The target is the archaeal transcription factor Pcc1.

Target sequence: MTAHEAVLVLRGESIERLSTLKASISVDDPESFSIKMDHEAVEMHIIVQSNNMRTLRNTMDDILACIAAVETTLEQIE

Starting minibinder: GEEYEAEIVPEGEVEVELEEELSEEMEEMVEEVVEEAKKLGIYLKKIKAKKAKNLANASFFLSLVLMPILLIKKRKSKNTYTFSFKVI

Predicted structure:
């Protein structure tokens, strides 16, 4: 039974940008999270479930660090 | 179980919406996070808390909201972020 759930929803400027982020985050397919795209709302939903708050925190921190790195890379190419 | 939600926007007005009365300590913690976000140019549009009794859980949620924002801030992200946290 999962005791904790954290959901991060990103609303970006375009579905293309969100799809790039999703692909980058999914390279190391961690067992504790899932990513769902909402094309109508232009949202990316990241769901992390864990019965250990420290694990949940670490997983979320890793995801956000990856997002920041990808956004930095994309800004340099554009 | 306890439920928390925060919406973080790149620009906008700060609006704090509490569905339940928070203890004085929890309100101080929320204010601290709001002020830190303002320093970074990032706005907490909404903070919602339901059945918030445990100070440690509230502190944990608020640290979840603040720390990742610090990592993203200088990227000038135009994304709006919504964090939800639920303790079962």
């Amino acid at each position: 039974m999962t005791a904790h759930e954290a959901v991060l929803v990103l609303r970006g400027e375009s579905i293309e940008r969100l799809s790039t982020l999703k692909a980058s985050i999914s390279v190391d397919d961690p067992e504790s999270f899932s990513i769902k795209m909402d094309h109508e709302a232009v949202e990316m939903h990241i769901i992390v479930q864990s019965n250990n708050m420290r694990t949940l925190r670490n997983t979320m921190d890793d995801i956000l660090a990856c997002i920041a790195a990808v956004e930095t890379t994309l800004e340099q190419i554009e | 179980g306890e439920e928390y939600e925060a919406e973080i926007v790149p620009e906008g007005e700060v609006e704090v919406e509490l569905e339940e009365e928070l203890s004085e300590e929890m309100e101080e913690m929320v204010e601290e996070v709001v002020e830190e976000a303002k320093k970074l140019g990032i706005y907490l549009k909404k903070i919602k808390a339901k059945k918030a009794k445990n100070l440690a859980n509230a502190s944990f949620f608020l640290s979840l909201v603040l720390m990742p924002i610090l990592l993203i801030k200088k990227r000038k992200s135009k994304n709006t972020y919504t964090f939800s946290f639920k303790v079962i």

All structures and outcomes here are computed predictions, untested by experiment.

## Round 1: M67R

Q: Binder Met67, in helix 2, only grazes target Arg57. Following M67R, how does binding compare with the start?

A: It is predicted to be comparable, so the start remains the incumbent. Arg67 forms a salt bridge with target Asp61 and meets target Leu64, but repulsion from nearby Arg57 may cancel the benefit.

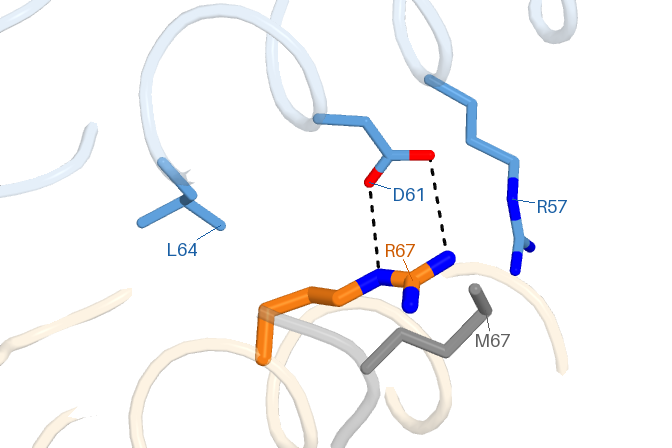
M67R beside target Arg57, Asp61 and Leu64, with the old side chain gray, the new orange and the target blue. Only one of the repeated predictions is pictured each time, with dashes for its possible hydrogen bonds; the text goes by what most predictions agree on, which may be fewer bonds.

## Round 2: R75N, I88Q

Q: Binder Arg75, in helix 2, hydrogen-bonds to target Thr72, while terminal Ile88 pairs backbones with target Ala3. In which direction do R75N and I88Q push binding?

A: Upward, by prediction, and both are kept. Asn75 retains the Thr72 bond and adds one to the backbone of target Ala68; Gln88 still holds Ala3. The added bond may help, though neither change is tested alone.

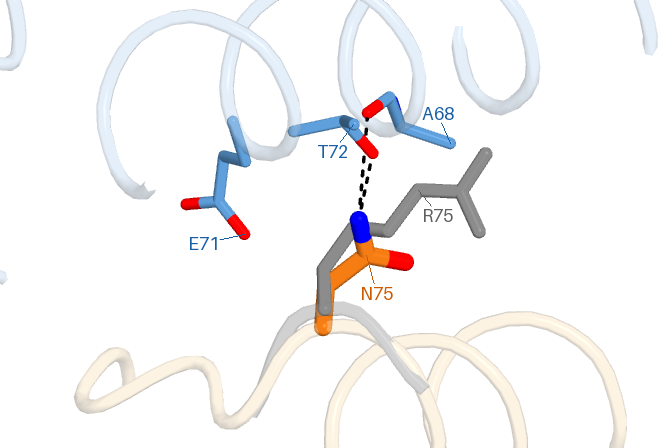
R75N with target Ala68, Glu71 and Thr72.

## Round 3: L64M

Q: Binder Leu64, in helix 2, rests against target Arg57 and Met60. Is L64M likely to make the binder stickier?

A: Yes, it is predicted to be stickier and becomes the incumbent. Met64 touches the same residues, so its flexible, unbranched chain may simply fit them better.

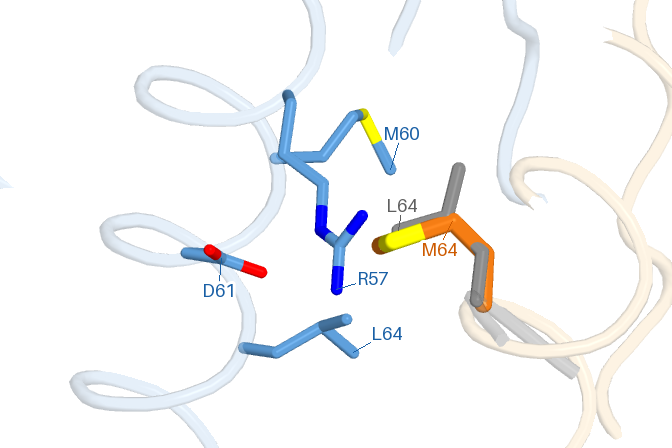
L64M with target Arg57, Met60, Asp61 and Leu64.

## Round 4: P68I

Q: Binder Pro68, in helix 2, now has no consistent target contact. After P68I, how does binding compare with the incumbent?

A: Modelled binding is better, and the change stays. Both Ile68 and binder Leu71 reach target Leu64. Isoleucine probably adds hydrophobic cover, and removing proline may steady the helix.

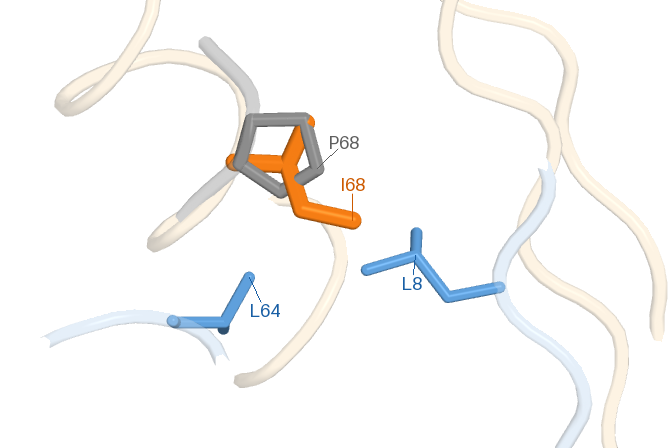
P68I with target Leu8 and Leu64.

## Round 5: F61L, I68L

Q: In binder helix 2, Phe61 makes no lasting target contact and Ile68 touches target Leu64. Which way do F61L and I68L push binding?

A: Downward in the prediction, so both are dropped. Leu68 meets target Leu8 and Leu64, but binder Phe60, Met64 and Leu71 lose some packing. Either change could have disturbed how the helix sits.

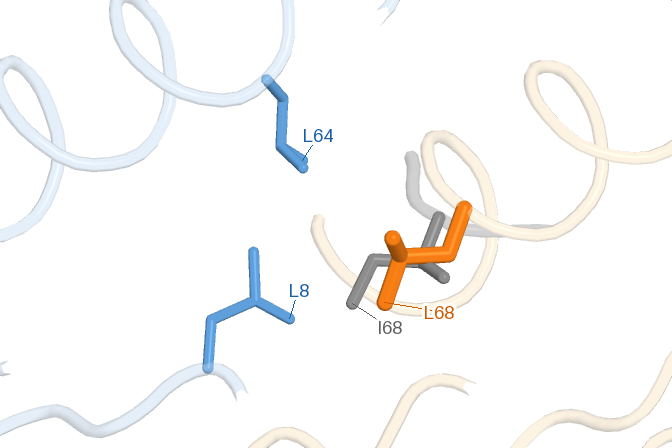
I68L with target Leu8 and Leu64.

## Round 6: F60V, M64E, S84L, F85V

Q: In binder helix 2, Phe60 covers target Met53, Leu56 and Arg57, and Met64 meets target Arg57 and Met60. In strand 4, Ser84 pairs with target Val7, and Phe85 touches target His4, Met53 and Leu56. Are F60V, M64E, S84L and F85V likely to increase stickiness?

A: No, it is predicted to be unchanged, and none is kept. Glu64 forms a salt bridge with target Arg57, and Leu84 leans on Val7. These gains may offset the packing lost by the smaller valines.

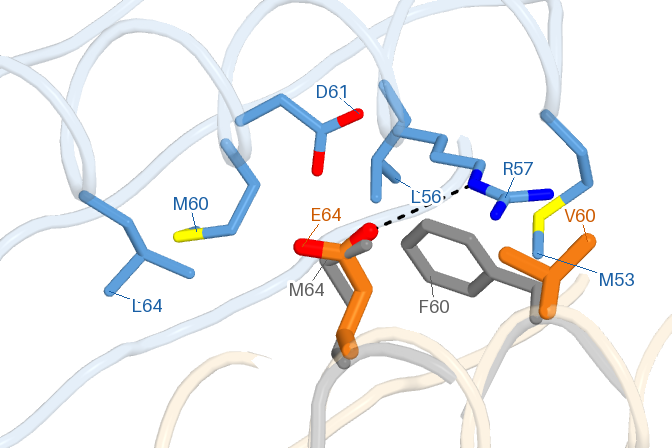
M64E and F60V with target Met53, Leu56, Arg57, Met60, Asp61 and Leu64.

## Round 7: M67R

Q: Binder Met67 now lies against target Leu64. Following M67R in this setting, how does binding compare?

A: Computed binding is comparable, and the incumbent stands. Arg67 bridges to target Asp61 and keeps the Leu64 contact, but binder Met64 leaves target Arg57, perhaps an even trade.

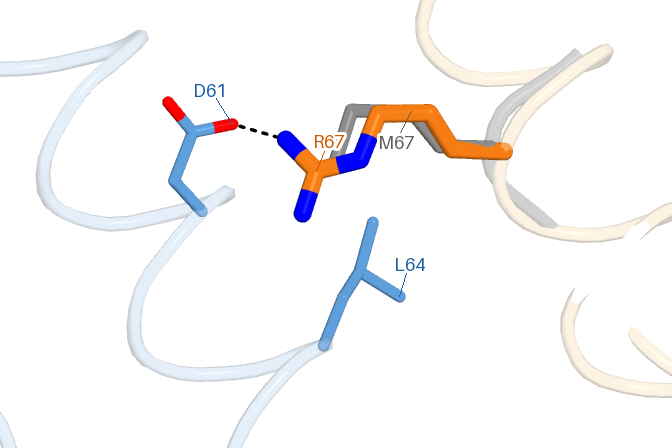
M67R with target Asp61 and Leu64.

## Round 8: Y43G, S63D, M67R, T80D

Q: Binder Tyr43, in strand 3, has no stable target contact. Ser63 in helix 2 hydrogen-bonds to target Arg57, Met67 touches target Leu64, and Thr80 in strand 4 pairs with target Arg11. Where do Y43G, S63D, M67R and T80D push binding?

A: Upward, as modelled, and all four carry forward. Asp63 and Arg67 form salt bridges with target Arg57 and Asp61 respectively, while Asp80 adds packing against Arg11. Asp63 may make Arg67 more welcome by balancing nearby positive charge, but no single change can be credited.

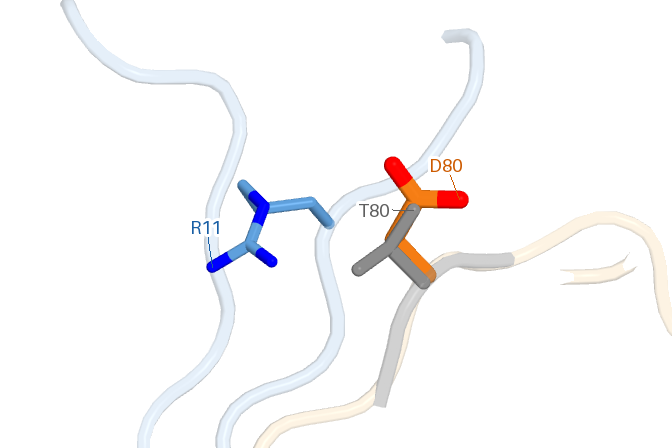
T80D with target Arg11.

## Round 9: N57V

Q: Binder Asn57, in helix 2, just brushes target Met53. Is N57V likely to make the binder stickier?

A: No, it is predicted to be less sticky, so Asn57 stays. Valine is equally marginal against Met53. Contacts shift around the binder's distant loop and strand 4, but they do not clearly explain the decline.

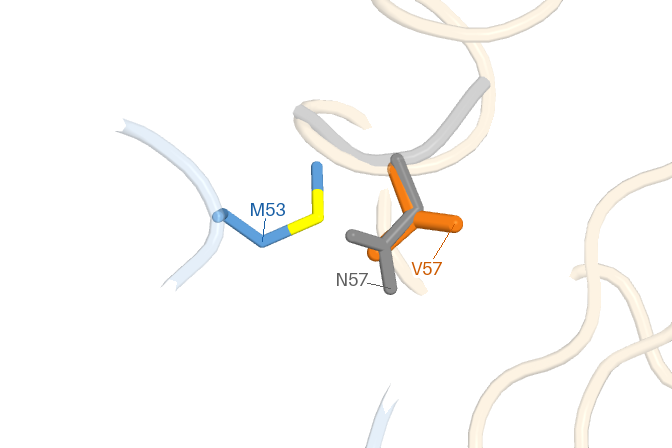
N57V with target Met53.

## Round 10: K86H

Q: Binder Lys86, in strand 4, pairs backbones with target Glu5. After K86H, how does binding compare?

A: It is expected to be similar, and Lys86 remains. His86 makes the same backbone bond, which probably depends little on the side chain.

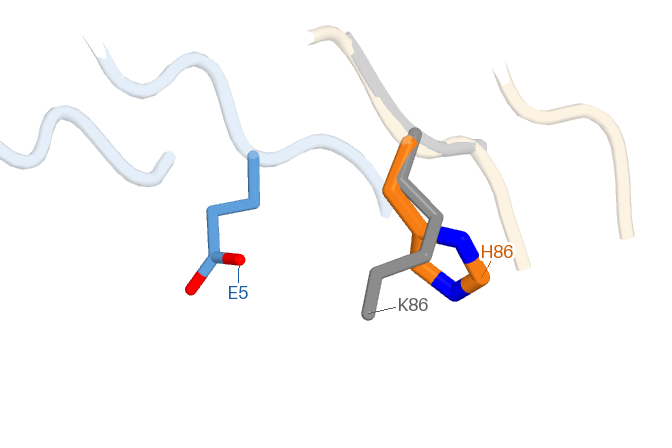
K86H with target Glu5.

## Round 11: F60V, Y81E

Q: Binder Phe60 covers target Met53, Leu56 and Arg57, while Tyr81 in strand 4 sits against target Leu8 and Leu10. In which direction do F60V and Y81E push binding?

A: Predicted binding falls, and both are discarded. The binder shifts position, Val60 loses Leu56, and Glu81 leaves the leucines to lie near target Glu13 and Glu71. Lost hydrophobic packing and charge repulsion are plausible causes, though the two changes are not separated.

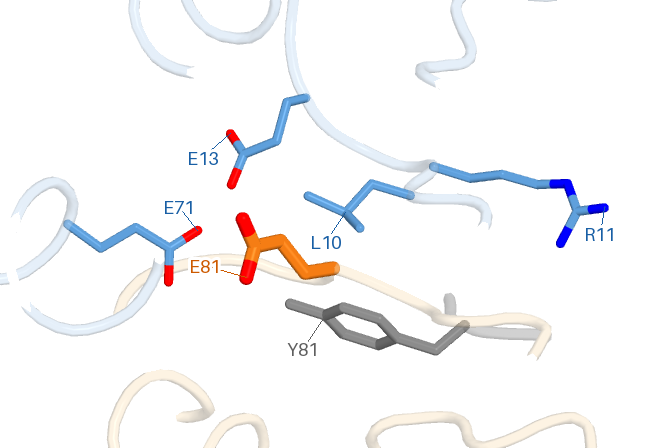
Y81E with target Leu10, Arg11, Glu13 and Glu71, the old binder overlaid on the new pose.

## Round 12: V87F

Q: Binder Val87, ending strand 4, scarcely reaches target Ala3 and His4. Is V87F likely to add stickiness?

A: No, the prediction is about the same, and Val87 stays. Phe87 contacts target His4 and Met53, while binder Gln88 swaps its backbone bond from Ala3 to His4. The rearrangement may offset the extra packing.

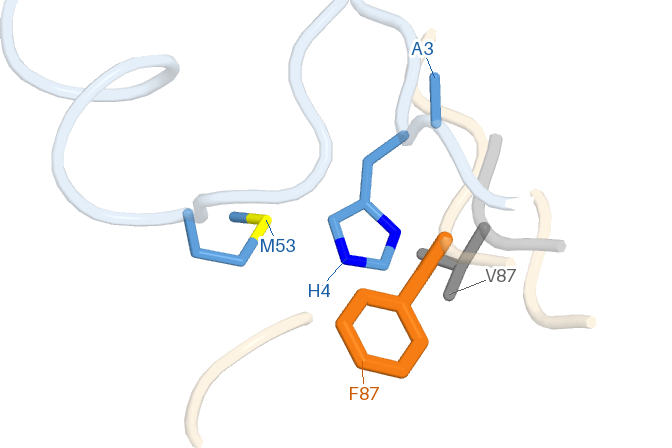
V87F with target Ala3, His4 and Met53.

## Round 13: R67H

Q: Binder Arg67 bridges to target Asp61 and touches target Leu64. Following R67H, how does binding compare?

A: Modelled binding is comparable, so Arg67 remains. His67 keeps the Leu64 contact without the salt bridge, suggesting that the bridge contributes little overall.

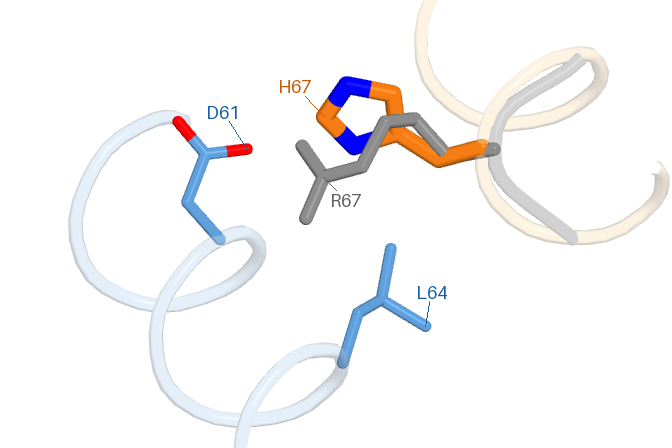
R67H with target Asp61 and Leu64.

## Round 14: N75K, Q88M

Q: Binder Asn75 hydrogen-bonds to target Thr72 and the Ala68 backbone, and Gln88 pairs with target Ala3. Which way do N75K and Q88M push binding?

A: Downward, by prediction, and neither is kept. Lys75 holds Thr72 but loses the Ala68 bond, while Met88 preserves the Ala3 contacts. As in round 2, a short amide seems to suit position 75, although position 88 changes both times.

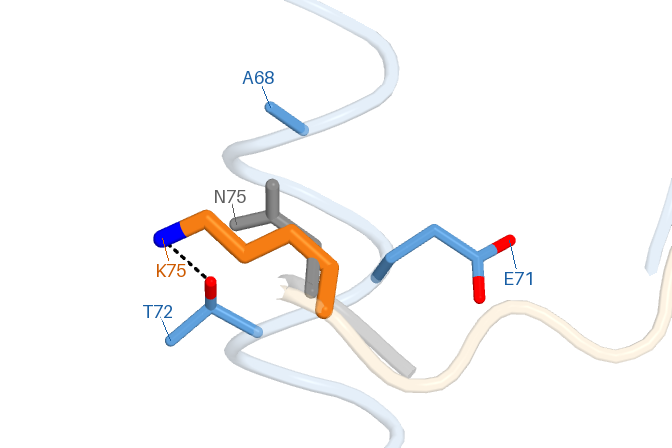
N75K with target Ala68, Glu71 and Thr72.

## Round 15: V87Y

Q: Binder Val87 only skims target Ala3 and His4. Is V87Y likely to make the binder stickier?

A: No, expected binding is unchanged, as is the incumbent. Like phenylalanine, Tyr87 reaches target His4 and Met53 while binder Gln88 switches backbone partners, probably the same trade.

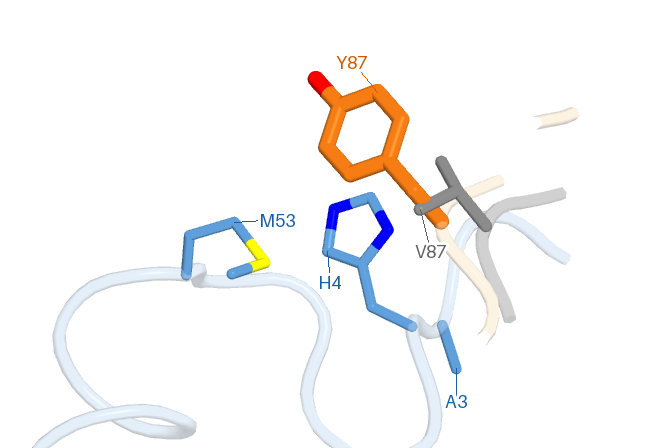
V87Y with target Ala3, His4 and Met53.

## Round 16: R67K, S84Y

Q: Binder Arg67 engages target Asp61 and Leu64, and Ser84 pairs with target Val7. After R67K and S84Y, how does binding compare?

A: Computed binding is similar, and neither is adopted. Lys67 keeps both partners but lies near positive target Arg57, while Tyr84 covers target Val7 and Val9. The effects may be small or may cancel.

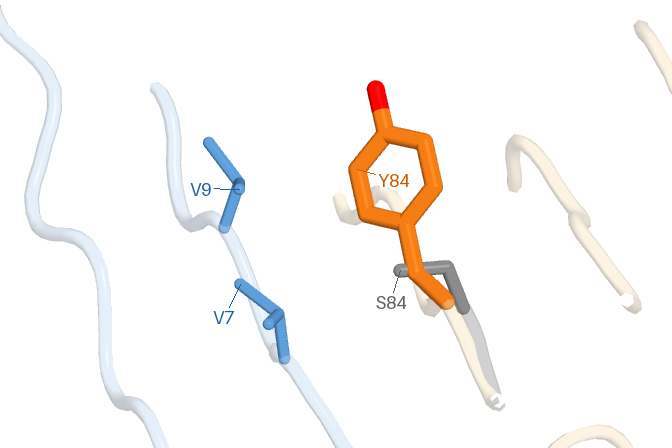
S84Y with target Val7 and Val9.

## Round 17: T82Y

Q: Binder Thr82, in strand 4, pairs backbones with target Val9. Where does T82Y push binding?

A: Nowhere; predicted binding stays put, and Thr82 remains. Tyr82 adds packing against Val9, but binder Tyr81 loses target Leu8, possibly erasing the gain.

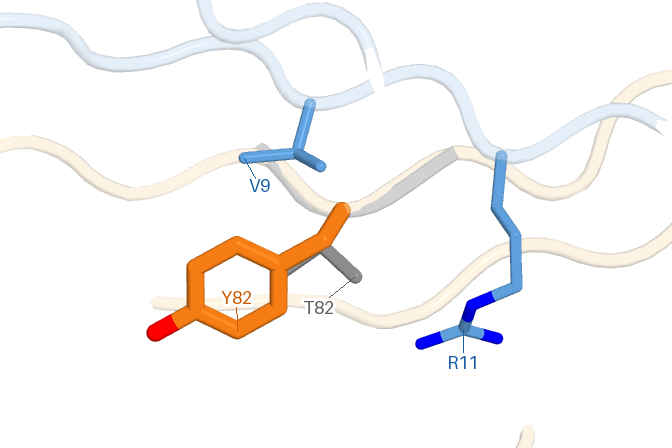
T82Y with target Val9 and Arg11.

## Round 18: F85W

Q: Binder Phe85 nestles against target Met53 and Leu56. Is F85W likely to increase stickiness?

A: No, it is modelled as unchanged, and Phe85 stays. Trp85 keeps those partners, touches target Ala6 and hydrogen-bonds to target His4. Phenylalanine may already supply the packing that matters.

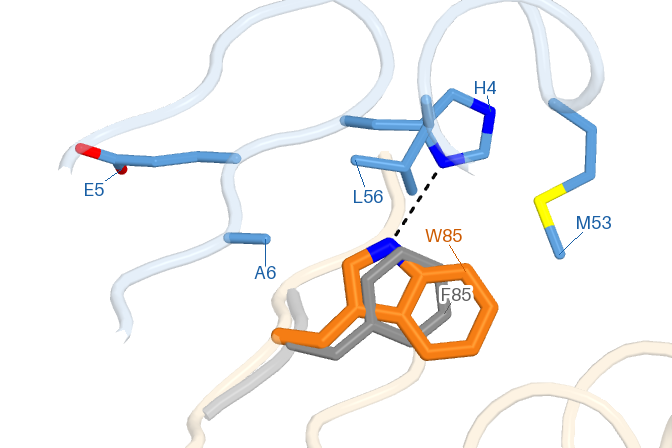
F85W with target His4, Glu5, Ala6, Met53 and Leu56.

## What the predictions favor

The best design is the incumbent from round 8, predicted to bind far better than the start. It carries Y43G, S63D, L64M, M67R, P68I, R75N, T80D and I88Q.

Final sequence: GEEYEAEIVPEGEVEVELEEELSEEMEEMVEEVVEEAKKLGIGLKKIKAKKAKNLANASFFLDMVLRIILLIKKNKSKNDYTFSFKVQ

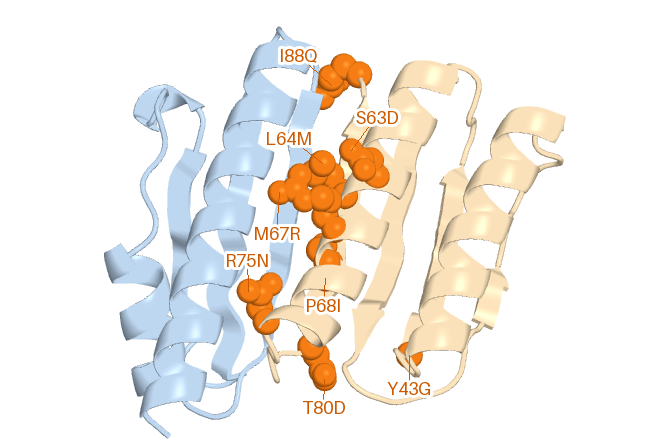
The final complex, with the target pale blue, the binder pale orange and side chains differing from the start as orange spheres.

The predictions favor a binder strand that pairs with Pcc1 through the backbones of positions 80, 82, 84, 86 and 88. Between these, binder Tyr81, Phe83 and Phe85 cover hydrophobic target residues. Extra bulk at 82, 84, 85 or 87 brings no evident gain.

Along the binder helix, they favor methionine over leucine at 64 and isoleucine over proline at 68, the only improvements tested alone. Combined changes support an aromatic ring at 60, an acid at 63 facing target Arg57, and a short amide at 75 reaching target Ala68 and Thr72. Position 67 tolerates several side chains.

They argue against valine at binder position 57 and, less certainly, against long basic residues at 75, leucines at both 61 and 68, and an acid at 81 near target Glu13 and Glu71.